A binder for this helix-turn-helix transcriptional regulator from Bifidobacterium faces a mixed chemical problem. The largely helical site sets aliphatic and aromatic side chains beside charged and polar ones, so covering its nonpolar surface risks stripping water from groups that need hydrogen bonds.

The target sequence is: MSEPAMDDLRRLVVDLDRDLAGLRDVVGVRRSVALADGDCDVSVTAIGANLLRLRDPVCTQAQLAQMMRRDGYKWSASTVWAIETGQRNLRLDEAVRVVQHLGYGVDALFELISPVKAGGES

The starting nanobody (VHH), and first current lead, is: EVQLQESGGGLVQAGGSLRLSCAASGRTSSIYLMGWFRQAPGKEREFVAEIKLSNGNTYYADSVKGRFTISRDNAKNTVYLQMNSLKPEDTAVYYCAAMVISRTVTAYWGQGTQVTVSS

The predicted pose of the binder on its target:
């Protein structure tokens, strides 16, 4: 291999290493999803709507409550209903266990605070 | 803008049956779930039963499984709660609820209907 070709390969390796470092920093926080430009919505109603979106394909409200009860939380289907409709806050400790029970990584916590999609799709 | 109207509450002896109805009006096409909750004096409101309107799937609180049945009419505007083998601990105000999904998730509640089960 020629010296110019070797220099090109060395530069490629340096560029890839820098790019991988940047990706590792991002992936460690939001592996499953991406937030556009750091946008978030921490309102109780946004978190509730996002919980419904994450939970509905996986289990029922009652099933999630049962899994939370195994961790010692006093949850019922009413608790999940109240959280999803914005009537009750979701505490950070609860949110961690919820996303774990639903089979997501901890980076799914960012999905709970992501901007809520408009209900314009049919 | 969903309005809910319950009916069918009353007094019944233990072991008896009662059927609650909840009629929804307004923007009913956006309803994701309908369900029943109940609240006894001095207690928190608790989930009883729900039905997902898109597919008819139902779910029940453990305390009522096998005794209560939630169902809906053909137009999906009315849900029913058939309550069999009633016990004194079923005494409560029963609330119909609708969960509506749009930009966010909103709960609508009826006025409640009293169910009293005497021994």
């Amino acid at each position: 291999m020629s010296e110019p070709a070797m220099d090109d390969l060395r530069r490629l390796v340096v560029d890839l290493d820098r790019d991988l470092a940047g990706l590792r920093d991002v992936v460690g926080v939001r592996r499953s999803v991406a937030l556009a430009d750091g946008d978030c919505d921490v309102s109780v109603t946004a978190i509730g709507a996002n919980l419904l979106r994450l939970r509905d394909p996986v289990c029922t409200q009652a099933q999630l409550a049962q899994m939370m009860r195994r961790d010692g939380y006093k949850w019922s289907a009413s608790t999940v209903w109240a959280i999803e409709t914005g009537q009750r806050n979701l505490r950070l400790d609860e949110a961690v266990r919820v996303v774990q029970h639903l089979g997501y990584g901890v980076d799914a916590l960012f999905e709970l605070i992501s901007p809520v999609k408009a209900g314009g799709e049919s | 803008e969903v309005q809910l109207q319950e009916s069918g509450g009353g007094l019944v002896q233990a072991g008896g049956s009662l059927r609650l109805s909840c009629a929804a009006s307004g923007r009913t096409s956006s309803i994701y779930l309908m369900g029943w909750f109940r609240q006894a004096p001095g207690k928190e409101r608790e989930f009883v039963a729900e039905i997902k309107l898109s597919n008819g799937n139902t779910y029940y609180a453990d305390s009522v499984k096998g005794r209560f049945t939630i169902s809906r009419d053909n137009a999906k505007n009315t849900v029913y709660l058939q309550m069999n083998s009633l016990k004194p601990e079923d005494t409560a105000v029963y609330y119909c609820a609708a969960m509506v999904i749009s930009r966010t998730v909103t709960a609508y509640w009826g006025q409640g209907t009293q169910v009293t089960v005497s021994s």

Numbering is sequential along each chain rather than by an antibody scheme. All structures here are predictions, and the binding outcomes are calculated from them, not measured.

What follows from A97G, S102A and V105D in CDR3? Binder Ala97 rests on target Trp81, Ser102 has no steady partner, and Val105 sits among target Ala49, Leu52, Glu84 and Thr85.

Result: A large predicted loss, with no reliable pose. Aspartate probably suits neither the nonpolar surroundings nor target Glu84, though the other mutations may contribute.

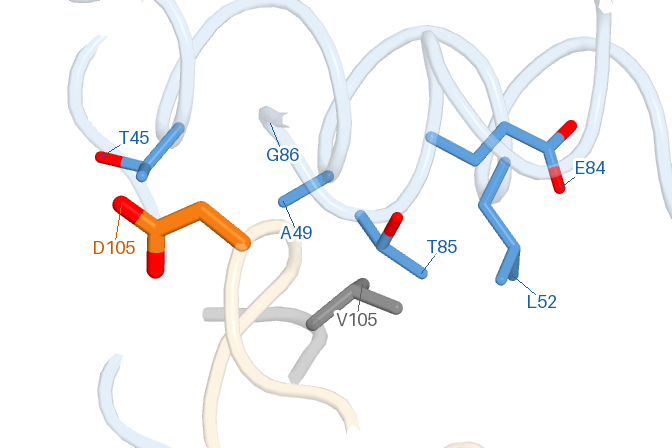
V105D is overlaid on the earlier pose near target Ala49, Leu52 and Glu84, with the old side chain gray, the new one orange and target residues blue. The close-ups each come from a single predicted structure, whose polar contacts are dashed; the text follows the consensus of the predictions, so the two can differ.

How do T104Y and V105S fare? Binder Thr104 lies against target Thr45, next to Val105 and its patch around target Leu52.

Result: Predicted binding is essentially unchanged, and the starting design stays. Tyr104 covers target Thr45, Ala46 and Val116, while Ser105 hydrogen-bonds to the target's Glu84 backbone. These contacts may just offset the lost valine packing.

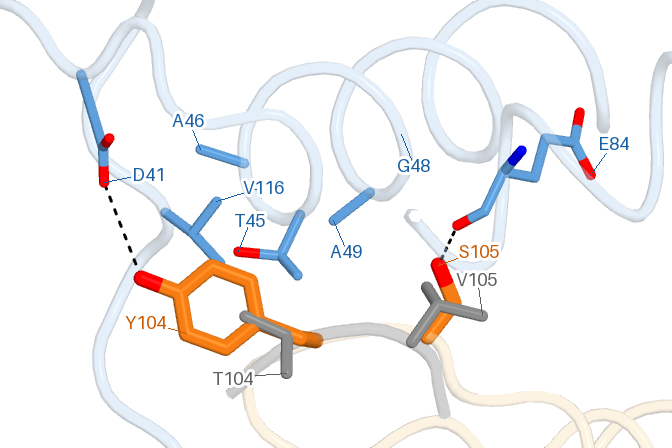
T104Y and V105S appear with target Thr45, Ala46, Glu84 and Val116.

What if V105S comes with R103E instead, reversing the charge of a CDR3 residue that leans on target Ala118?

Result: Predicted binding is reduced, and the placement becomes uncertain. Either glutamate is unwelcome here or Ser105 needs Tyr104 to compensate.

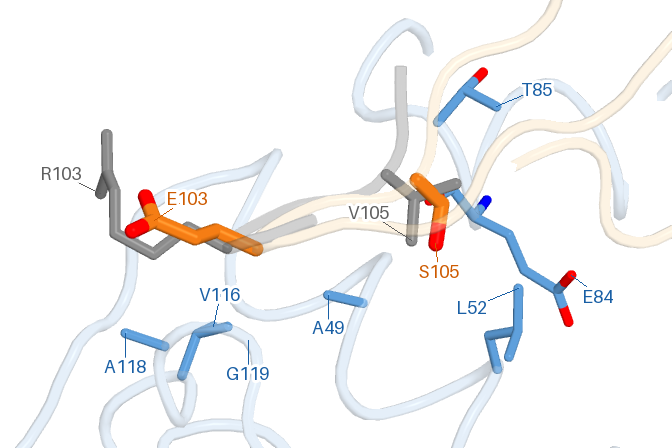
R103E and V105S are shown with target Leu52, Glu84 and Ala118.

What do A97Y, M99V and V105I do together? Binder Ala97 and Met99 both meet target Trp81, while Met99 and Val105 share target Thr85.

Result: The calculation strongly disfavors the variant and finds no dependable pose. A bulky ring and altered branching may fit poorly, however hydrophobic they are.

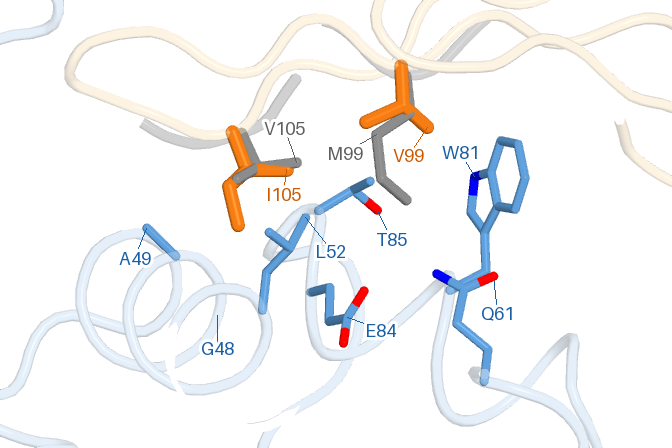
M99V and V105I are overlaid on the earlier pose beside target Leu52, Trp81 and Thr85.

What comes of Y59E and T106A? Binder Tyr59, in CDR2, makes no consistent contact, and Thr106, in CDR3, only grazes target Thr85.

Result: The modelled interface improves, making this the current lead. Glu59 hydrogen-bonds to target Thr60 and lies against Thr60 and Ala62, while binder Ala106 stays marginal. The new polar contact is the likelier cause.

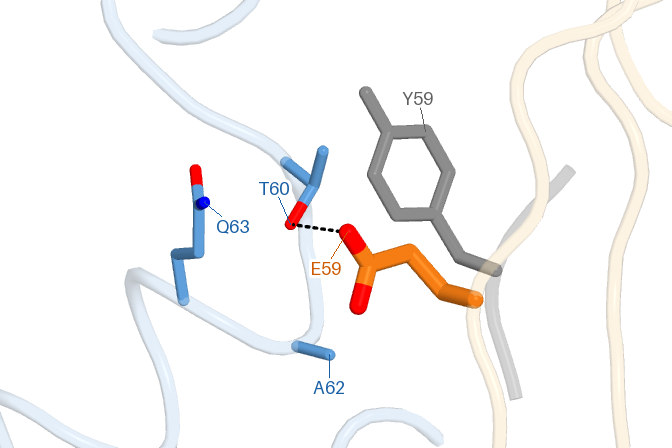
Y59E is shown with target Thr60, Ala62 and Gln63.

How does the current lead respond to Y32H and M99K? Binder Tyr32, in CDR1, covers target Leu52 and hydrogen-bonds to Asp56; binder Met99 contacts target Trp81 and Thr85.

Result: A predicted loss. His32 has no steady contact. Lys99 keeps the packing and adds a salt bridge to target Glu84 and a hydrogen bond to Gln61, but approaches the target's positive Arg55. That repulsion or the missing tyrosine may outweigh the additions.

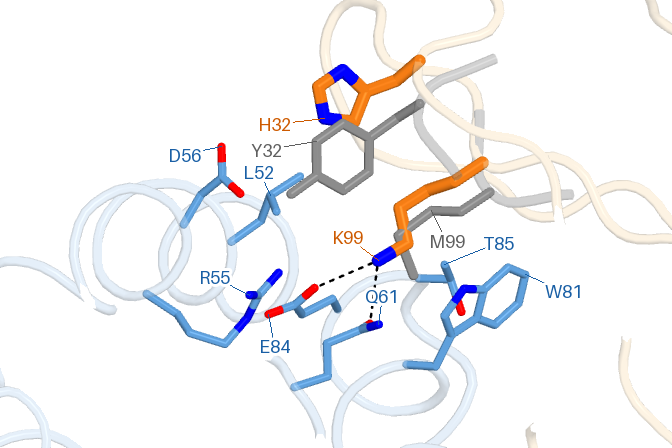
Y32H and M99K appear with target Arg55, Asp56, Gln61 and Glu84.

What if Y32H is paired with T104I, where the binder's threonine now only brushes target Thr45 and Ala49?

Result: The modelled interface deteriorates. Ile104 meets target Thr45, and His32 bonds to target Asp56 without covering Leu52. Binder Glu59 also loses its bond to target Thr60. Both histidine variants suggest that the tyrosine's packing matters.

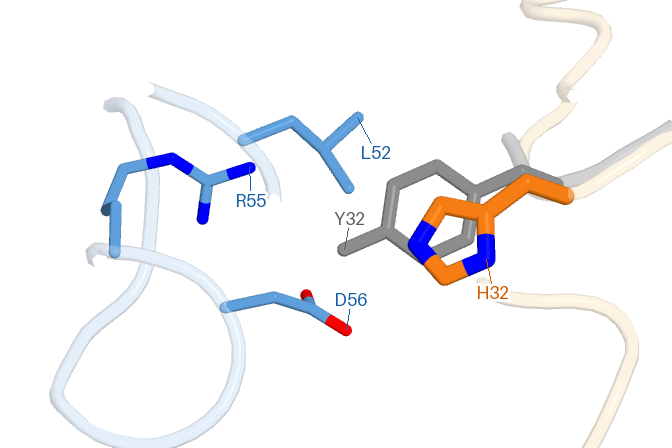
Y32H is shown beside target Leu52, Arg55 and Asp56.

What is the effect of N57R and R103P? Binder Asn57, in CDR2, lacks a steady partner, and Arg103 now skims target Val116 and Ala118.

Result: Predicted binding is improved, and both mutations are carried forward. Pro103 nestles against target Val116, Lys117 and Ala118, whereas Arg57 hardly reaches target Thr60. Proline may supply a compact surface and stiffen CDR3, though its effect is not isolated.

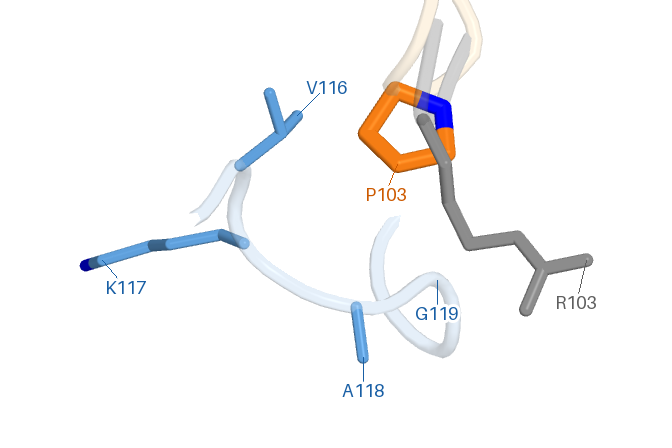
R103P appears with target Val116, Lys117 and Ala118.

How do M99K, T104Y and V105S behave in combination? They replace binder residues resting on target Trp81, Thr45 and the Leu52 patch, respectively.

Result: Predicted binding is sharply reduced, with no trustworthy pose. Burying a lysine charge may be too costly in these surroundings.

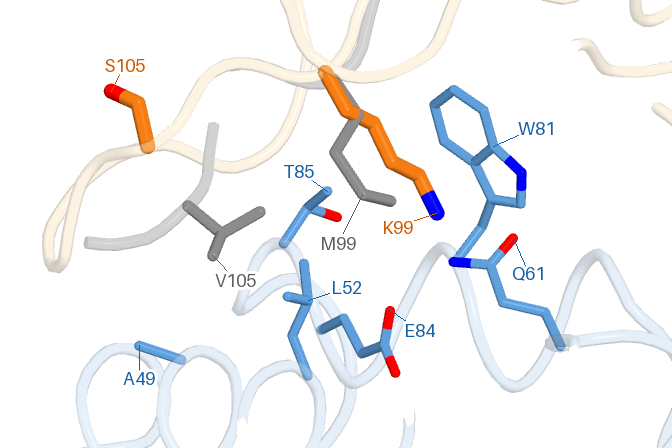
M99K and V105S are overlaid on the earlier pose near target Leu52, Trp81 and Glu84.

What about L33E, P103D and A107T? Binder Leu33 touches target Trp81, Pro103 lines the target's Val116 to Ala118 loop, and Ala107 meets target Thr85.

Result: The predicted loss is large, and the pose is unresolved. Placing carboxylates at two packing positions plausibly costs hydration with little return.

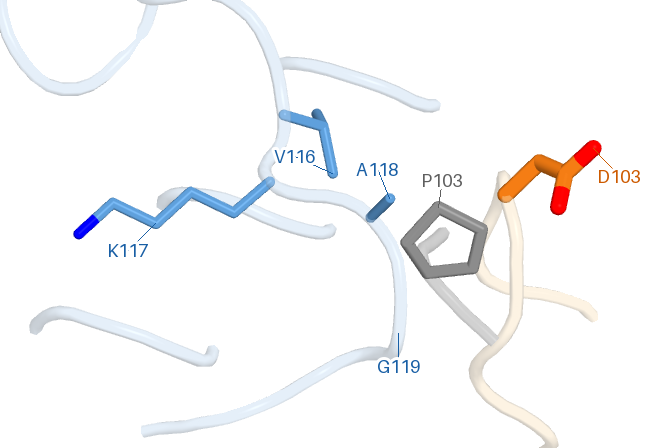
P103D is shown with target Val116, Lys117 and Ala118.

Where do K52R, V105T and A107N take the design? Binder Lys52 forms a salt bridge with target Asp56, while Val105 and Ala107 both contact target Thr85.

Result: This variant is heavily disfavored by the calculation and cannot be placed reliably. Crowding at binder position 107 is one possibility, but no contacts are available to explain the loss.

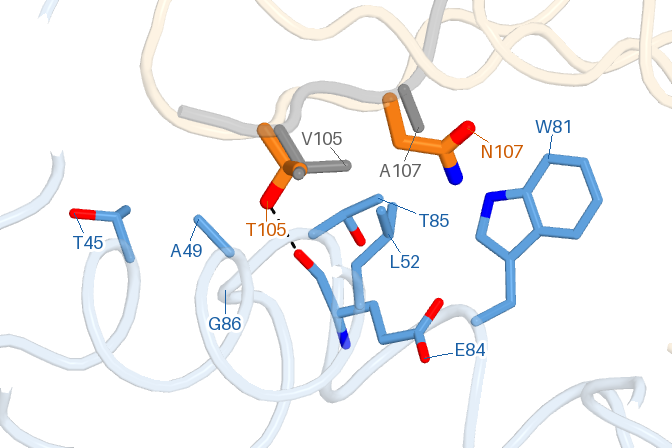
V105T and A107N appear with target Ala49, Trp81 and Thr85.

What do T104Y and V105S do in the current lead? Binder Thr104 still touches target Thr45, and Val105 still occupies the patch around target Leu52.

Result: A predicted gain, and the pair joins the current lead. The contacts seen earlier return, and Tyr104 also hydrogen-bonds to target Asp41. Binder Pro103 may orient the loop for this bond, which would explain why the pair was previously neutral. This variant differs from the disfavored M99K, T104Y, V105S combination only in keeping Met99, so lysine accounts for that loss.

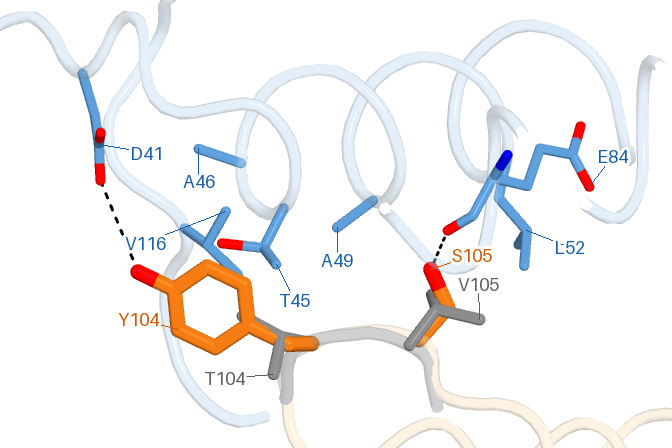
T104Y and V105S are shown with target Asp41, Thr45, Glu84 and Val116.

What happens with L33T, M99K and A107G? Binder Leu33 and Met99 lie against target Trp81, and Met99 and Ala107 against target Thr85.

Result: The variant is favored by the calculation and becomes the current lead. Lys99 runs along target Leu52, Trp81 and Thr85, pairing with Glu84 and bonding to Gln61 despite nearby Arg55. Binder Thr33 loses contact and Gly107 touches only lightly. Elsewhere, binder Arg57 gains a salt bridge to target Asp56, and binder Glu50 and Glu59 bond to target Gln61, while some Thr60 contacts go. Since lysine alone was harmful in this background, one or both smaller neighbors probably give it room.

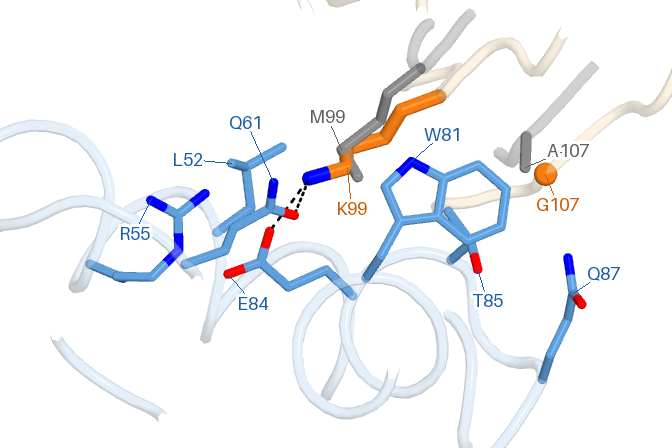
M99K and A107G appear with target Arg55, Gln61, Trp81 and Glu84.

How do Y104F and G107L fare? Binder Tyr104 bonds to target Asp41, and Gly107 grazes target Trp81, Thr85 and Gln87.

Result: Predicted binding is greatly reduced, leaving no credible pose. Phenylalanine lacks the bonding hydroxyl and leucine may crowd the surface; either could be responsible.

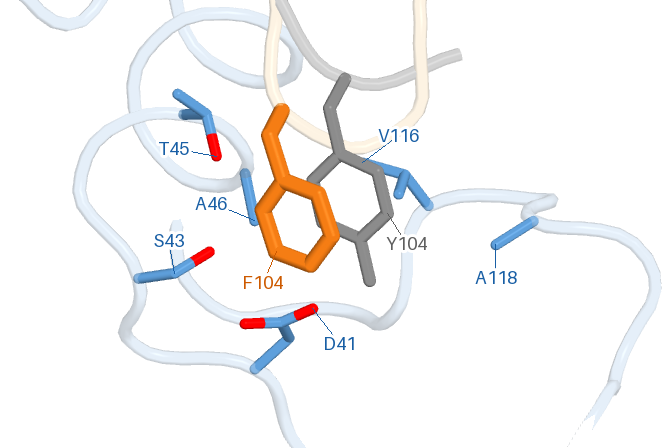
Y104F is overlaid on the earlier pose near target Asp41, Thr45 and Val116.

What follows from E59Y and Y104I? Binder Glu59 bonds to target Gln61 and the backbone of Gln61 and Ala62, while binder Tyr104 spans target Asp41, Thr45, Ala46 and Val116.

Result: The modelled interface deteriorates severely. Tyr59 touches only target Thr60, Ile104 touches only target Thr45, and binder Arg57 loses its salt bridge. Removing hydrogen bonds in two separate regions likely explains the drop.

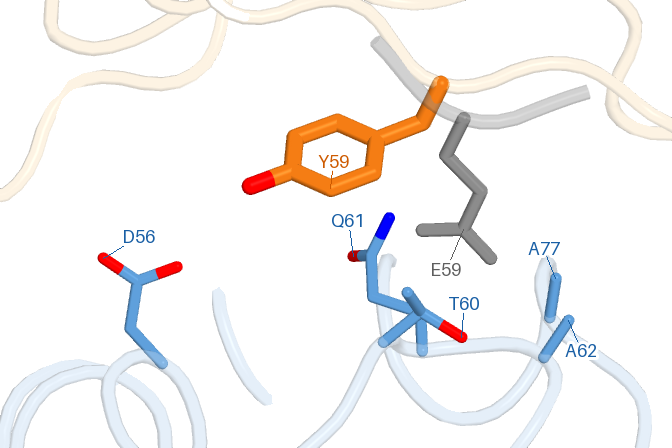
E59Y is shown beside target Thr60, Gln61 and Ala62.

What do R57K and P103W bring? Binder Arg57 pairs with target Asp56, and Pro103 fits against target Val116, Lys117 and Ala118.

Result: A large predicted loss. Lys57 preserves the salt bridge, but Trp103 makes only glancing contact, and binder Tyr104 loses its bond to target Asp41. This points toward the proline's removal, perhaps through a change in loop shape.

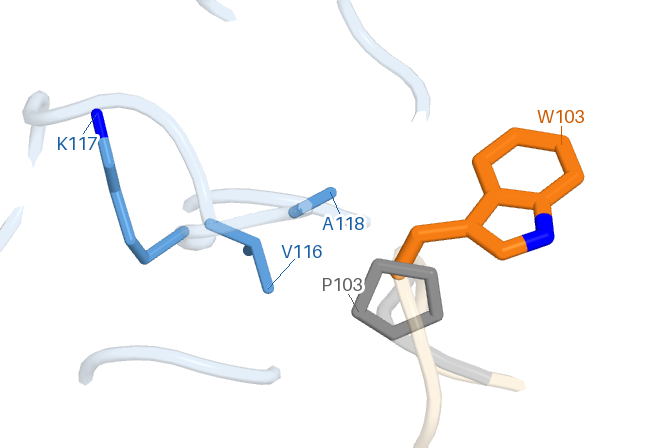
P103W appears with target Val116, Lys117 and Ala118.

What is the effect of R57Q and I101P? Binder Arg57 bridges to target Asp56, and Ile101, in CDR3, covers target Ala49 and Leu52.

Result: Predicted binding is reduced. Gln57 finds no steady partner, Pro101 retains only target Leu52, and binder Pro103 and Tyr104 shed contacts. Both the lost charge and a distorted loop may contribute.

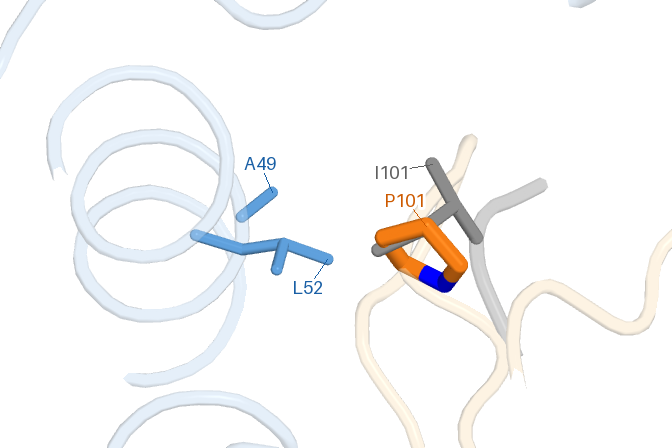
I101P is shown with target Ala49 and Leu52.

How does the current lead take I101K and A106P? Binder Ile101 rests on target Ala49 and Leu52, while Ala106 scarcely reaches target Thr85.

Result: The calculation strongly disfavors the pair. Pro106 gains packing against target Thr45 and Thr85, but Lys101 only skims target Leu52, and Tyr104 loses target Asp41 and Thr45. A charge on a nonpolar patch and a newly constrained backbone are both plausible causes.

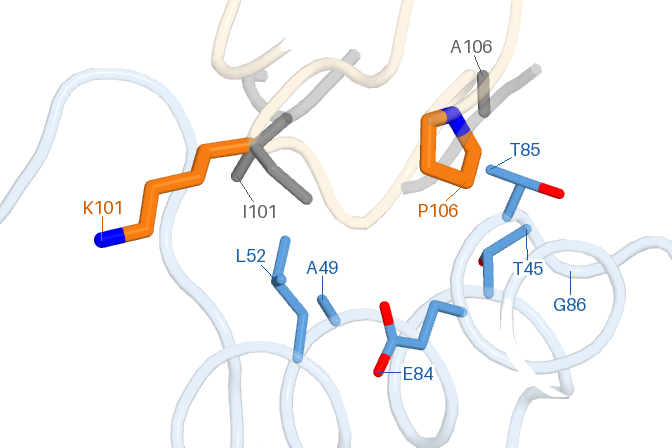
I101K and A106P appear with target Thr45, Ala49, Leu52 and Thr85.

The best design overall carries L33T, N57R, Y59E, M99K, R103P, T104Y, V105S, T106A and A107G. Its interface is confidently modelled, with a large predicted gain over the start.

Its sequence is: EVQLQESGGGLVQAGGSLRLSCAASGRTSSIYTMGWFRQAPGKEREFVAEIKLSNGRTEYADSVKGRFTISRDNAKNTVYLQMNSLKPEDTAVYYCAAKVISPYSAGYWGQGTQVTVSS

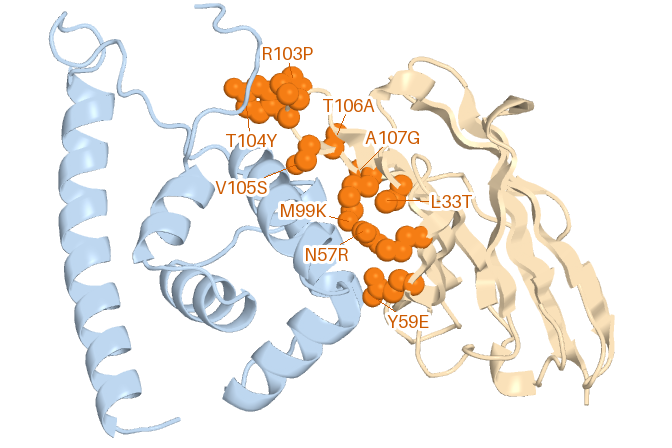
The final complex shows the target in pale blue and the binder in pale orange, with side chains that differ from the start as orange spheres.

The predictions favor a binder that covers target Trp81 and Leu52 and surrounds that packing with polar partners. Framework Phe37 and Trp109 join the small Ala97 on target Trp81, and Phe47 meets target Ala77 and Ser78. Aromatic Tyr32 and aliphatic Ile101 cover target Leu52. Target Asp56 takes a hydrogen bond from binder Tyr32 and salt bridges from Lys52 and Arg57, while target Gln61 bonds to binder Glu50 and Glu59.

In CDR3, the calculation favors combinations: a compact proline at 103 with tyrosine at 104 and serine at 105, and a lysine at 99 reaching target Glu84, favored only alongside smaller residues at 33 and 107. Although mutations were tested in groups, the predictions argue against histidine at 32, acids at 33, 103 or 105, lysine or proline at 101, and added bulk at 97, 103 or 107.